# Designing a nanobody against ribosomal protein uS19m

The target is the small ribosomal subunit protein uS19m from saccharomyceta.

Target sequence: MQPAARLLSRSVWKGPNIVPLPIREAMTKGTPIRTNARAATILPQFVGLKFQIHNGKEYVPIEISEDMVGHKLGEFAPTRKRFSYTQTKNK

Starting nanobody, numbered sequentially like the target: QVQLQESGGGLVQAGGSLRLSCAASGTSIRYKPMGWYRQAPGKQREWVAGILAGDYALYADFVKGRFTISRDNAKNTVFLQMNSLKPEDTAVYYCNRVQYPLDDDDGPWGKGTQVTVSS

Folding the sequences together gives this model.
Amino acid sequence: MQPAARLLSRSVWKGPNIVPLPIREAMTKGTPIRTNARAATILPQFVGLKFQIHNGKEYVPIEISEDMVGHKLGEFAPTRKRFSYTQTKNK
Amino acid sequence: QVQLQESGGGLVQAGGSLRLSCAASGTSIRYKPMGWYRQAPGKQREWVAGILAGDYALYADFVKGRFTISRDNAKNTVFLQMNSLKPEDTAVYYCNRVQYPLDDDDGPWGKGTQVTVSS
């Protein structure tokens, strides 16, 4: 628990935005977590879970990886306007 | 290929304890949501407990604090400690990764381990 104690230090950062999500339903029924809570902080227990995150028009499917912990869900489901503008030019 | 081998079941009197093990091979369980399930004769398989990354545990309501799920990532093994067993806990117990309807993941279930609780 020593690394987790460092993550709980309030002197380093403000702490996570904890949003109630249907984790129990996902475990029980195996359903992806569909949510509009783009500001929710990705917690370590979310790693390996499948999410569908709303980007303003549609739900973007994402599997949470370890590198995403601490970020916000919405960072991984950008709006369609940004995709249309910054789309890769090369194939 | 992914294989799951349950063990640790047996015959026990009501109020007794058993510890089930689920050894996984062919995949790492380290970051995978894992679950224990059970199936009594003539009933559908039902979820008993789950464990998320970071060892966060969830339990079905009927568990009522009697069972504890845990994981040893170095051994690639999930455990279910069952205390205060009741005759209604009699079933074949299975472990598996959480199965999502949109994924074609997980091969067949393991053989399970029989738990029989006599009164």
């Amino acid at each position: 628990m020593q690394p987790a104690a460092r993550l709980l230090s309030r002197s380093v950062w403000k702490g996570p935005n904890i949003v109630p999500l249907p984790i129990r339903e996902a475990m029980t029924k195996g359903t992806p977590i569909r949510t509009n809570a783009r500001a929710a902080t990705i917690l370590p227990q979310f790693v390996g879970l499948k999410f569908q995150i709303h980007n303003g028009k549609e739900y973007v499917p994402i599997e949470i990886s370890e590198d995403m912990v601490g970020h916000k869900l919405g960072e991984f489901a950008p709006t369609r306007k940004r995709f249309s503008y910054t789309q890769t030019k090369n194939k | 290929q992914v294989q799951l081998q349950e063990s640790g079941g047996g015959l026990v009197q009501a109020g007794g304890s058993l510890r089930l093990s689920c050894a996984a091979s062919g995949t790492s369980i380290r970051y995978k949501p894992m679950g224990w399930y059970r199936q009594a004769p003539g009933k559908q398989r039902e979820w008993v407990a789950g464990i998320l990354a970071g060892d966060y545990a969830l339990y079905a309501d009927f568990v009522k604090g009697r069972f504890t799920i845990s994981r040893d990532n170095a051994k690639n093994t999930v455990f279910l400690q069952m205390n205060s067993l009741k005759p209604e806990d009699t079933a074949v117990y299975y472990c598996n990764r959480v199965q999502y309807p949109l994924d074609d993941d997980d091969g067949p279930w393991g053989k399970g381990t029989q738990v029989t609780v006599s009164s």

All structures and binding effects described here are computed rather than measured.

## L to T at position 52

The binder's L52, in CDR2, rests against the target's M27, Q45 and L49. What does a smaller, more polar threonine do here?

The mutant outperforms the starting design in silico and becomes the best design so far. T52 keeps M27 and Q45 but lets go of L49, and the binder's Y31 loses a hydrogen bond to target E66. These losses do not explain the gain, though a compact side chain may fit more easily.

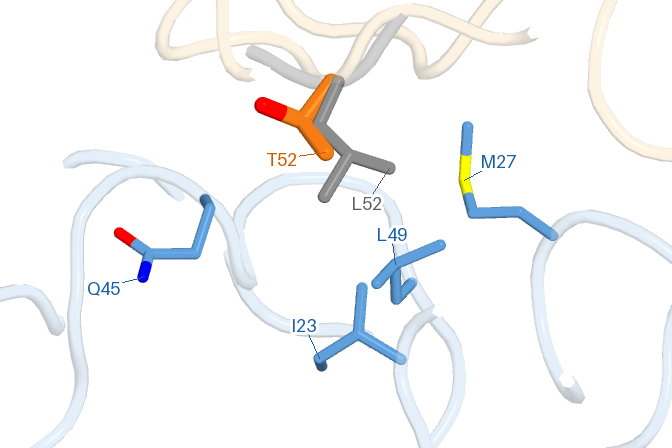
L to T at position 52 near target M27, Q45 and L49, with the old side chain gray, the new one orange and target residues blue. These views use one predicted model apiece and draw its polar contacts as dashes; the discussion ignores those that don't recur across predictions.

## G to A at position 50, Y to V at position 100

The binder's G50 grazes target M27. Its Y100, in CDR3, lies against target G30, T31, P32 and K50, and hydrogen-bonds to the K50 backbone. How do these mutations fare together?

The mutant is a far poorer predicted binder, with no reliable placement on the target. Crowding at position 50 or valine's branched shape at 100 could be responsible.

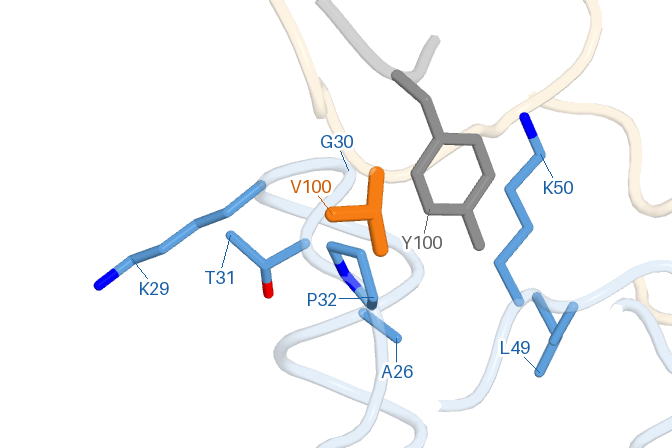
Y to V at position 100, with target G30, T31, P32 and K50.

## P to F at position 33

In CDR1, P33 sits against the target's M27, G48 and L49. What happens with an aromatic ring in its place?

The mutant is predicted to bind far worse, and its position on the target becomes uncertain. Proline's compact ring and backbone restraint may both matter here.

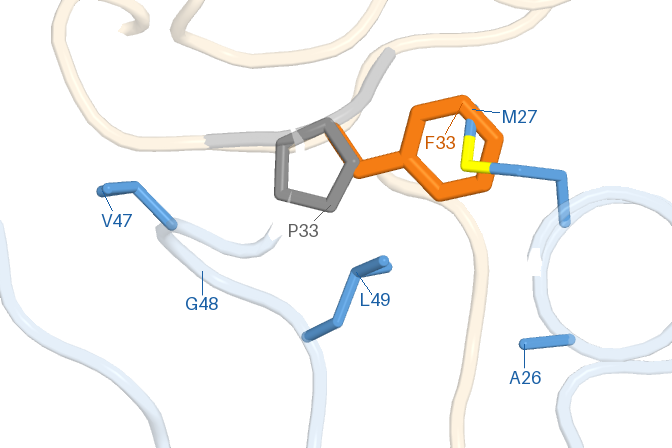
P to F at position 33, with target M27, G48 and L49.

## Y to R at position 31

The binder's Y31 leans on target V47 and E66. How does a positive charge fare beside that glutamate?

This mutant underperforms in silico. R31 forms a salt bridge with E66 but gives up V47, which suggests that the charge pair does not repay the lost nonpolar contact.

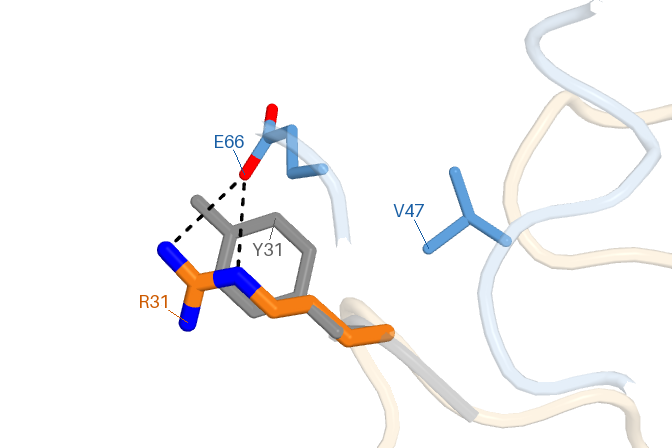
Y to R at position 31, with target V47 and E66.

## T to N at position 52

T52 touches the target's M27 and Q45. Does asparagine's amide suit this spot?

The result is a poorer predicted binder. N52 keeps both neighbors and hydrogen-bonds to the Q45 backbone. Elsewhere, binder Y56 reaches target I23, while binder P33 loses M27. Threonine's shape may matter more than an added hydrogen bond.

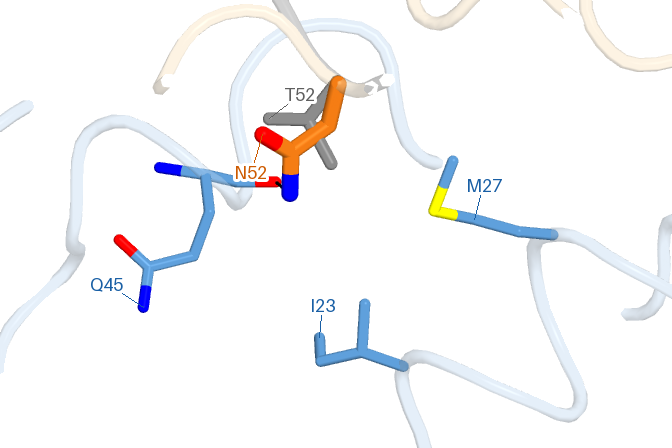
T to N at position 52, with target M27 and Q45.

## L to I at position 58

The binder's L58 meets I23 and M27 on a target helix. Does moving the side chain's branch matter?

Predicted binding is about the same, so leucine stays. I58 keeps I23 and trades M27 for R24, while binder P101 gains target G30 and binder P33 loses M27. The changes appear to balance.

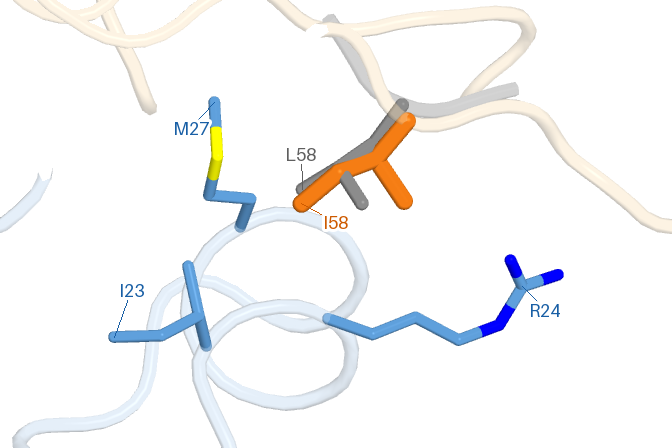
L to I at position 58, with target I23, R24 and M27.

## Y to G at position 100

Y100 covers the target's G30 to P32 loop and K50. What follows from removing its side chain?

The mutant performs about equally in silico and is not kept. G100 makes a backbone-to-backbone hydrogen bond with G30. Binder W47 gains a hydrogen bond to the target's M27 backbone, and binder R97 gains one to the G48 backbone plus a salt bridge with E63. These may offset the missing ring.

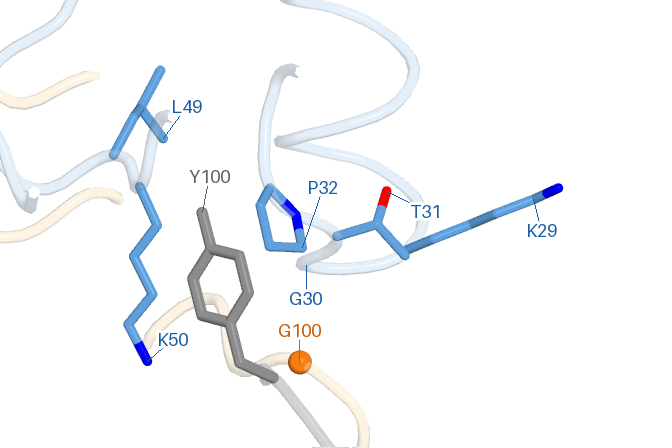
Y to G at position 100, with target G30, T31, P32 and K50.

## T to S at position 52, Y to D at position 56

T52 contacts target M27 and Q45, and Y56 also lies against Q45. How does CDR2 respond to smaller polar residues at both sites?

The mutant underperforms by a wide margin in silico, with no dependable binding arrangement. Lost nonpolar surface or the new charge may be the cause, but the mutations cannot be judged separately.

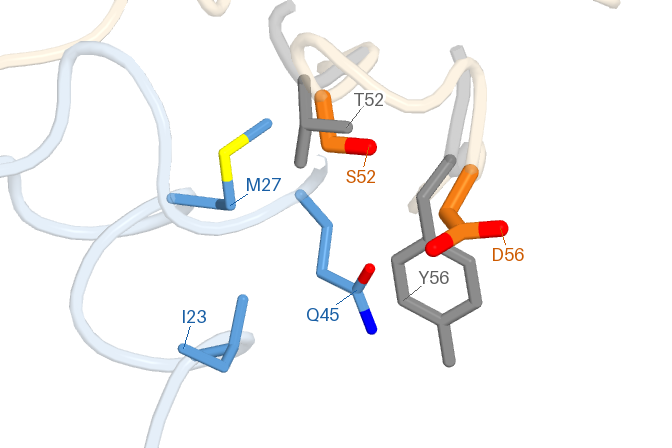
T to S at position 52 and Y to D at position 56, with target M27 and Q45.

## P to S at position 33, Y to Q at position 59

P33 touches target M27, G48 and L49, while Y59 makes a backbone hydrogen bond to target R24. What comes of replacing both rings?

Predicted binding is far worse, and the model cannot place the binder with confidence. Glutamine could in principle keep a backbone bond, so suspicion leans toward position 33, though this pair cannot settle it.

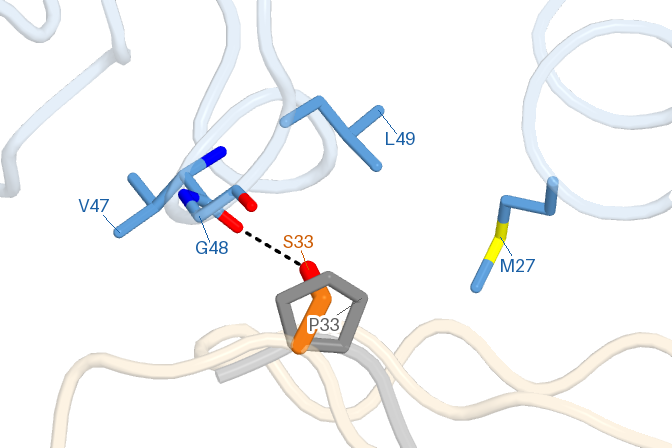
P to S at position 33, with target M27, G48 and L49.

## D to Y at position 104

D104, in CDR3, has no lasting contact with the target. Does a large aromatic side chain change anything?

The mutant is an equally good predicted binder, and aspartate is retained. Y104 finds no stable partner on the target either, which probably explains the tie.

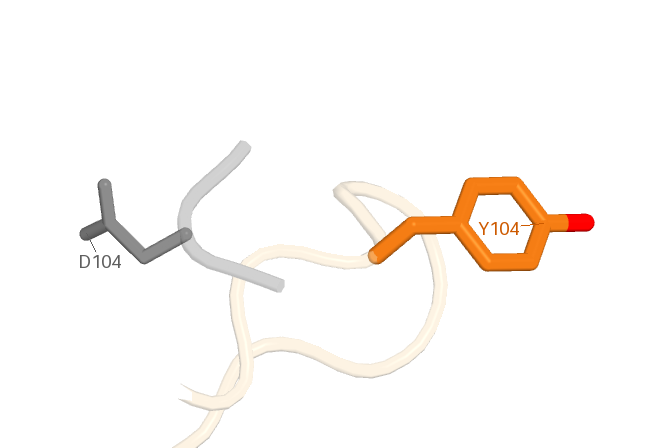
D to Y at position 104, with no target residue near enough to draw.

## I to Y at position 51

The binder's I51 only brushes target M27. What does added bulk do?

The mutant is predicted to bind worse. Y51 still makes only glancing contact, and binder P33 loses M27. The ring may disturb the binder's own packing.

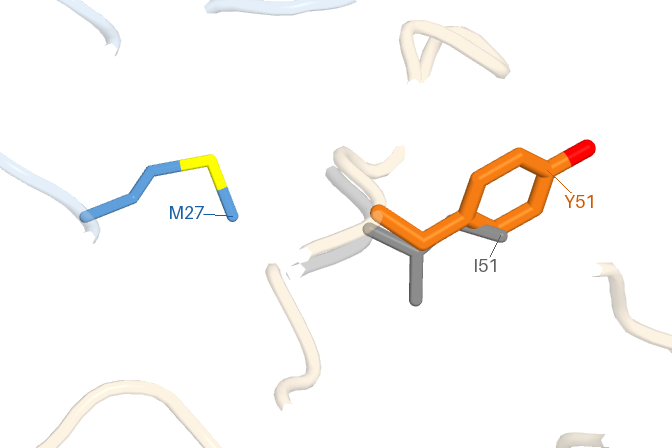
I to Y at position 51, with target M27.

## V to E at position 98

V98, in CDR3, presses against target M27. How does glutamate fare there?

It makes a much poorer predicted binder, whose docking is uncertain. Burying a charge against a nonpolar methionine is likely to be costly.

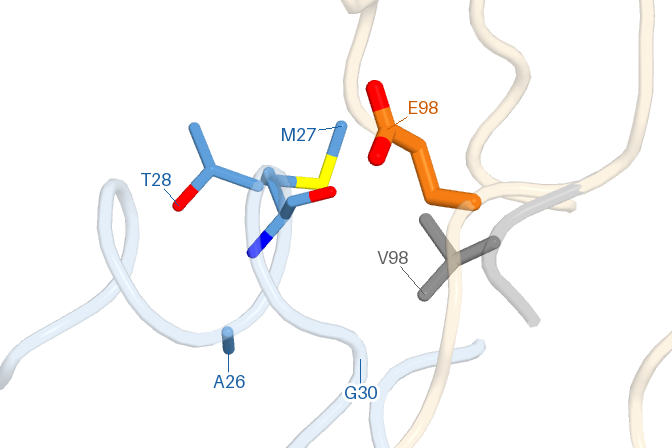
V to E at position 98, with target A26, M27 and T28.

## Y to F at position 56, L to F at position 58

Y56 lies against target Q45, and L58 against target I23 and M27. What is the effect of phenylalanine at both?

The mutant outperforms the best design so far in silico and replaces it. F56 keeps Q45, while F58 spans I23, R24 and M27. Broader coverage of the helix is a plausible reason, although neither mutation is tested alone.

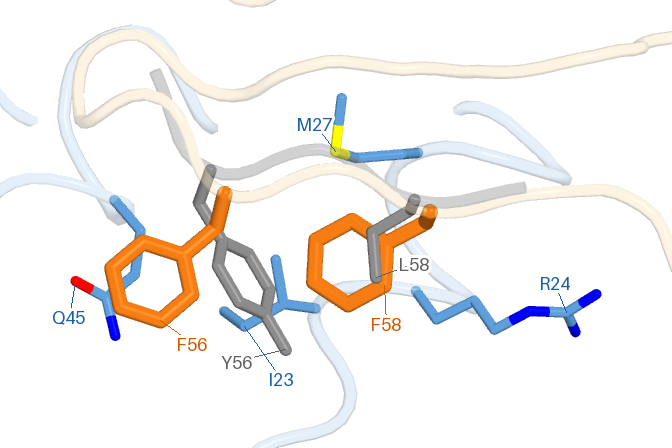
Y to F at position 56 and L to F at position 58, with target I23, R24, M27 and Q45.

## R to K at position 97, Q to D at position 99

R97 hydrogen-bonds to the target's G48 backbone and forms a salt bridge with E63. Q99 skims target K29 and G30. How do lysine and aspartate compare?

The mutant is predicted to bind much worse and has no trustworthy placement. Lysine keeps the charge but may miss arginine's reach and bonding geometry. The aspartate could also be responsible.

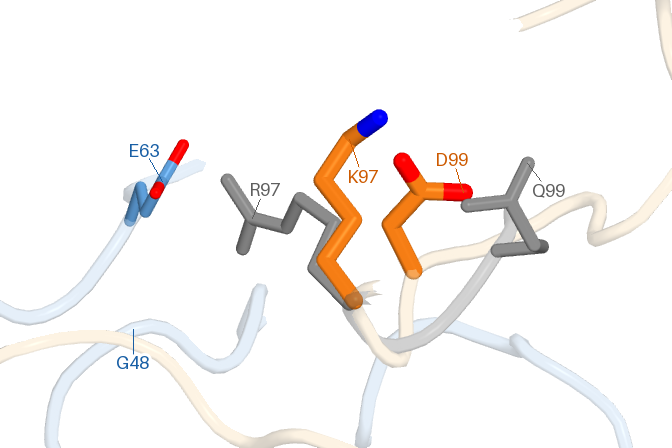
R to K at position 97 and Q to D at position 99, with target G48 and E63.

## G to A at position 54

G54, in CDR2, lies just within reach of target P44 and Q45. What difference does a methyl group make?

This mutant is a better predicted binder and is carried forward. A54 settles against both residues, probably filling a small gap. Binder W47 and P101 gain contact with target M27 and G30, respectively, while binder T52 loses M27.

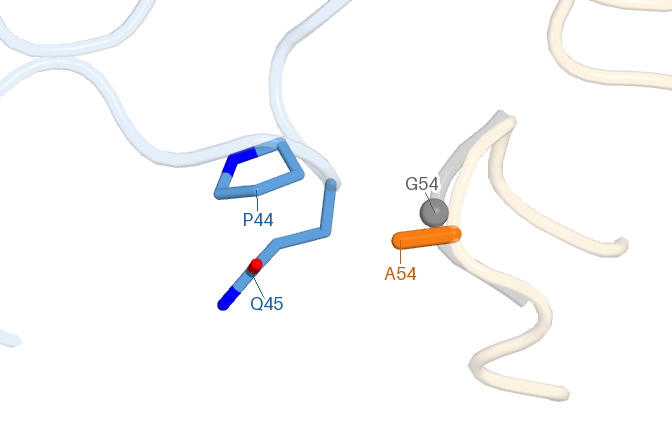
G to A at position 54, with target P44 and Q45.

## P to S at position 33

P33 now rests on target G48 and L49. What does serine do on its own?

The mutant heavily underperforms in silico, with no convincing docked structure. Serine is thus enough to do the damage in this design, perhaps because it is more polar and flexible.

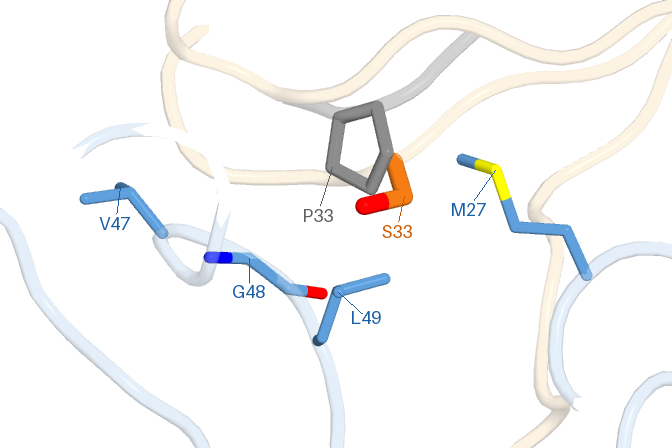
P to S at position 33, with target V47, G48 and L49.

## P to V at position 33

Valine is nonpolar and close to proline in size. How does it fare in P33's place beside target G48 and L49?

It gives a far poorer predicted binder, again without a reliable placement. With large, polar and nonpolar replacements all faring badly, proline's particular shape or rigidity seems to be what counts.

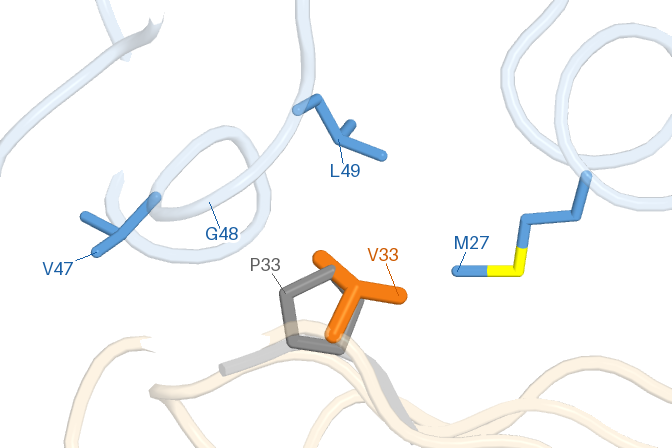
P to V at position 33, with target V47, G48 and L49.

## I to V at position 51, A to I at position 54

I51 lightly touches target M27, and A54 sits against target P44 and Q45. What happens when the first shrinks and the second grows?

The mutant is predicted to bind worse, although both positions keep their contacts. Isoleucine may overfill the space at 54, or valine may loosen the binder's packing at 51.

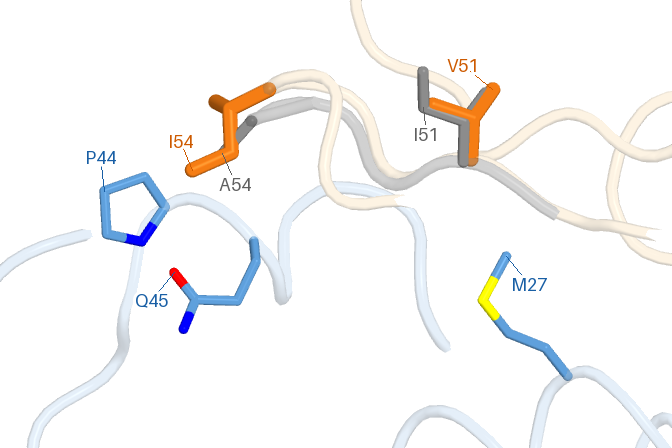
I to V at position 51 and A to I at position 54, with target M27, P44 and Q45.

## The final design

The best design overall carries L to T at position 52, G to A at position 54, Y to F at position 56 and L to F at position 58, all in CDR2. It is predicted to bind far better than the starting design, with moderate confidence in the modelled interface.

Final sequence: QVQLQESGGGLVQAGGSLRLSCAASGTSIRYKPMGWYRQAPGKQREWVAGITAADFAFYADFVKGRFTISRDNAKNTVFLQMNSLKPEDTAVYYCNRVQYPLDDDDGPWGKGTQVTVSS

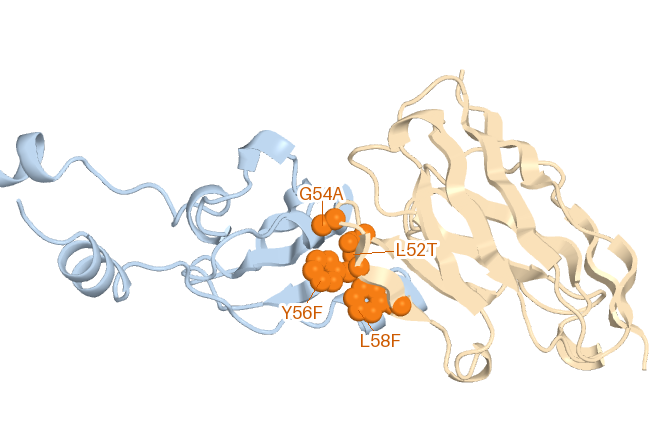
The final complex, with the target pale blue, the binder pale orange and side chains that differ from the start as orange spheres.

## What this target wants from a binder

The predictions favor nonpolar cover for the target's I23 to T28 helix, supplied by the binder's W47, F58 and V98. Around target P44 and Q45, they favor compact residues at binder positions 52 and 54, with an aromatic ring at 56. Against target V47 to L49, they favor tyrosine at 31 and especially proline at 33.

The modelled salt bridges join binder D61, R97 and D103 to target R24, E63 and K50, though none is tested in isolation. Binder positions 100 and 104 look more forgiving, tolerating glycine and tyrosine respectively.

The predictions argue against replacing P33, putting a negative charge at 98, adding bulk at 51, or giving up a good nonpolar fit merely to gain a salt bridge or hydrogen bond.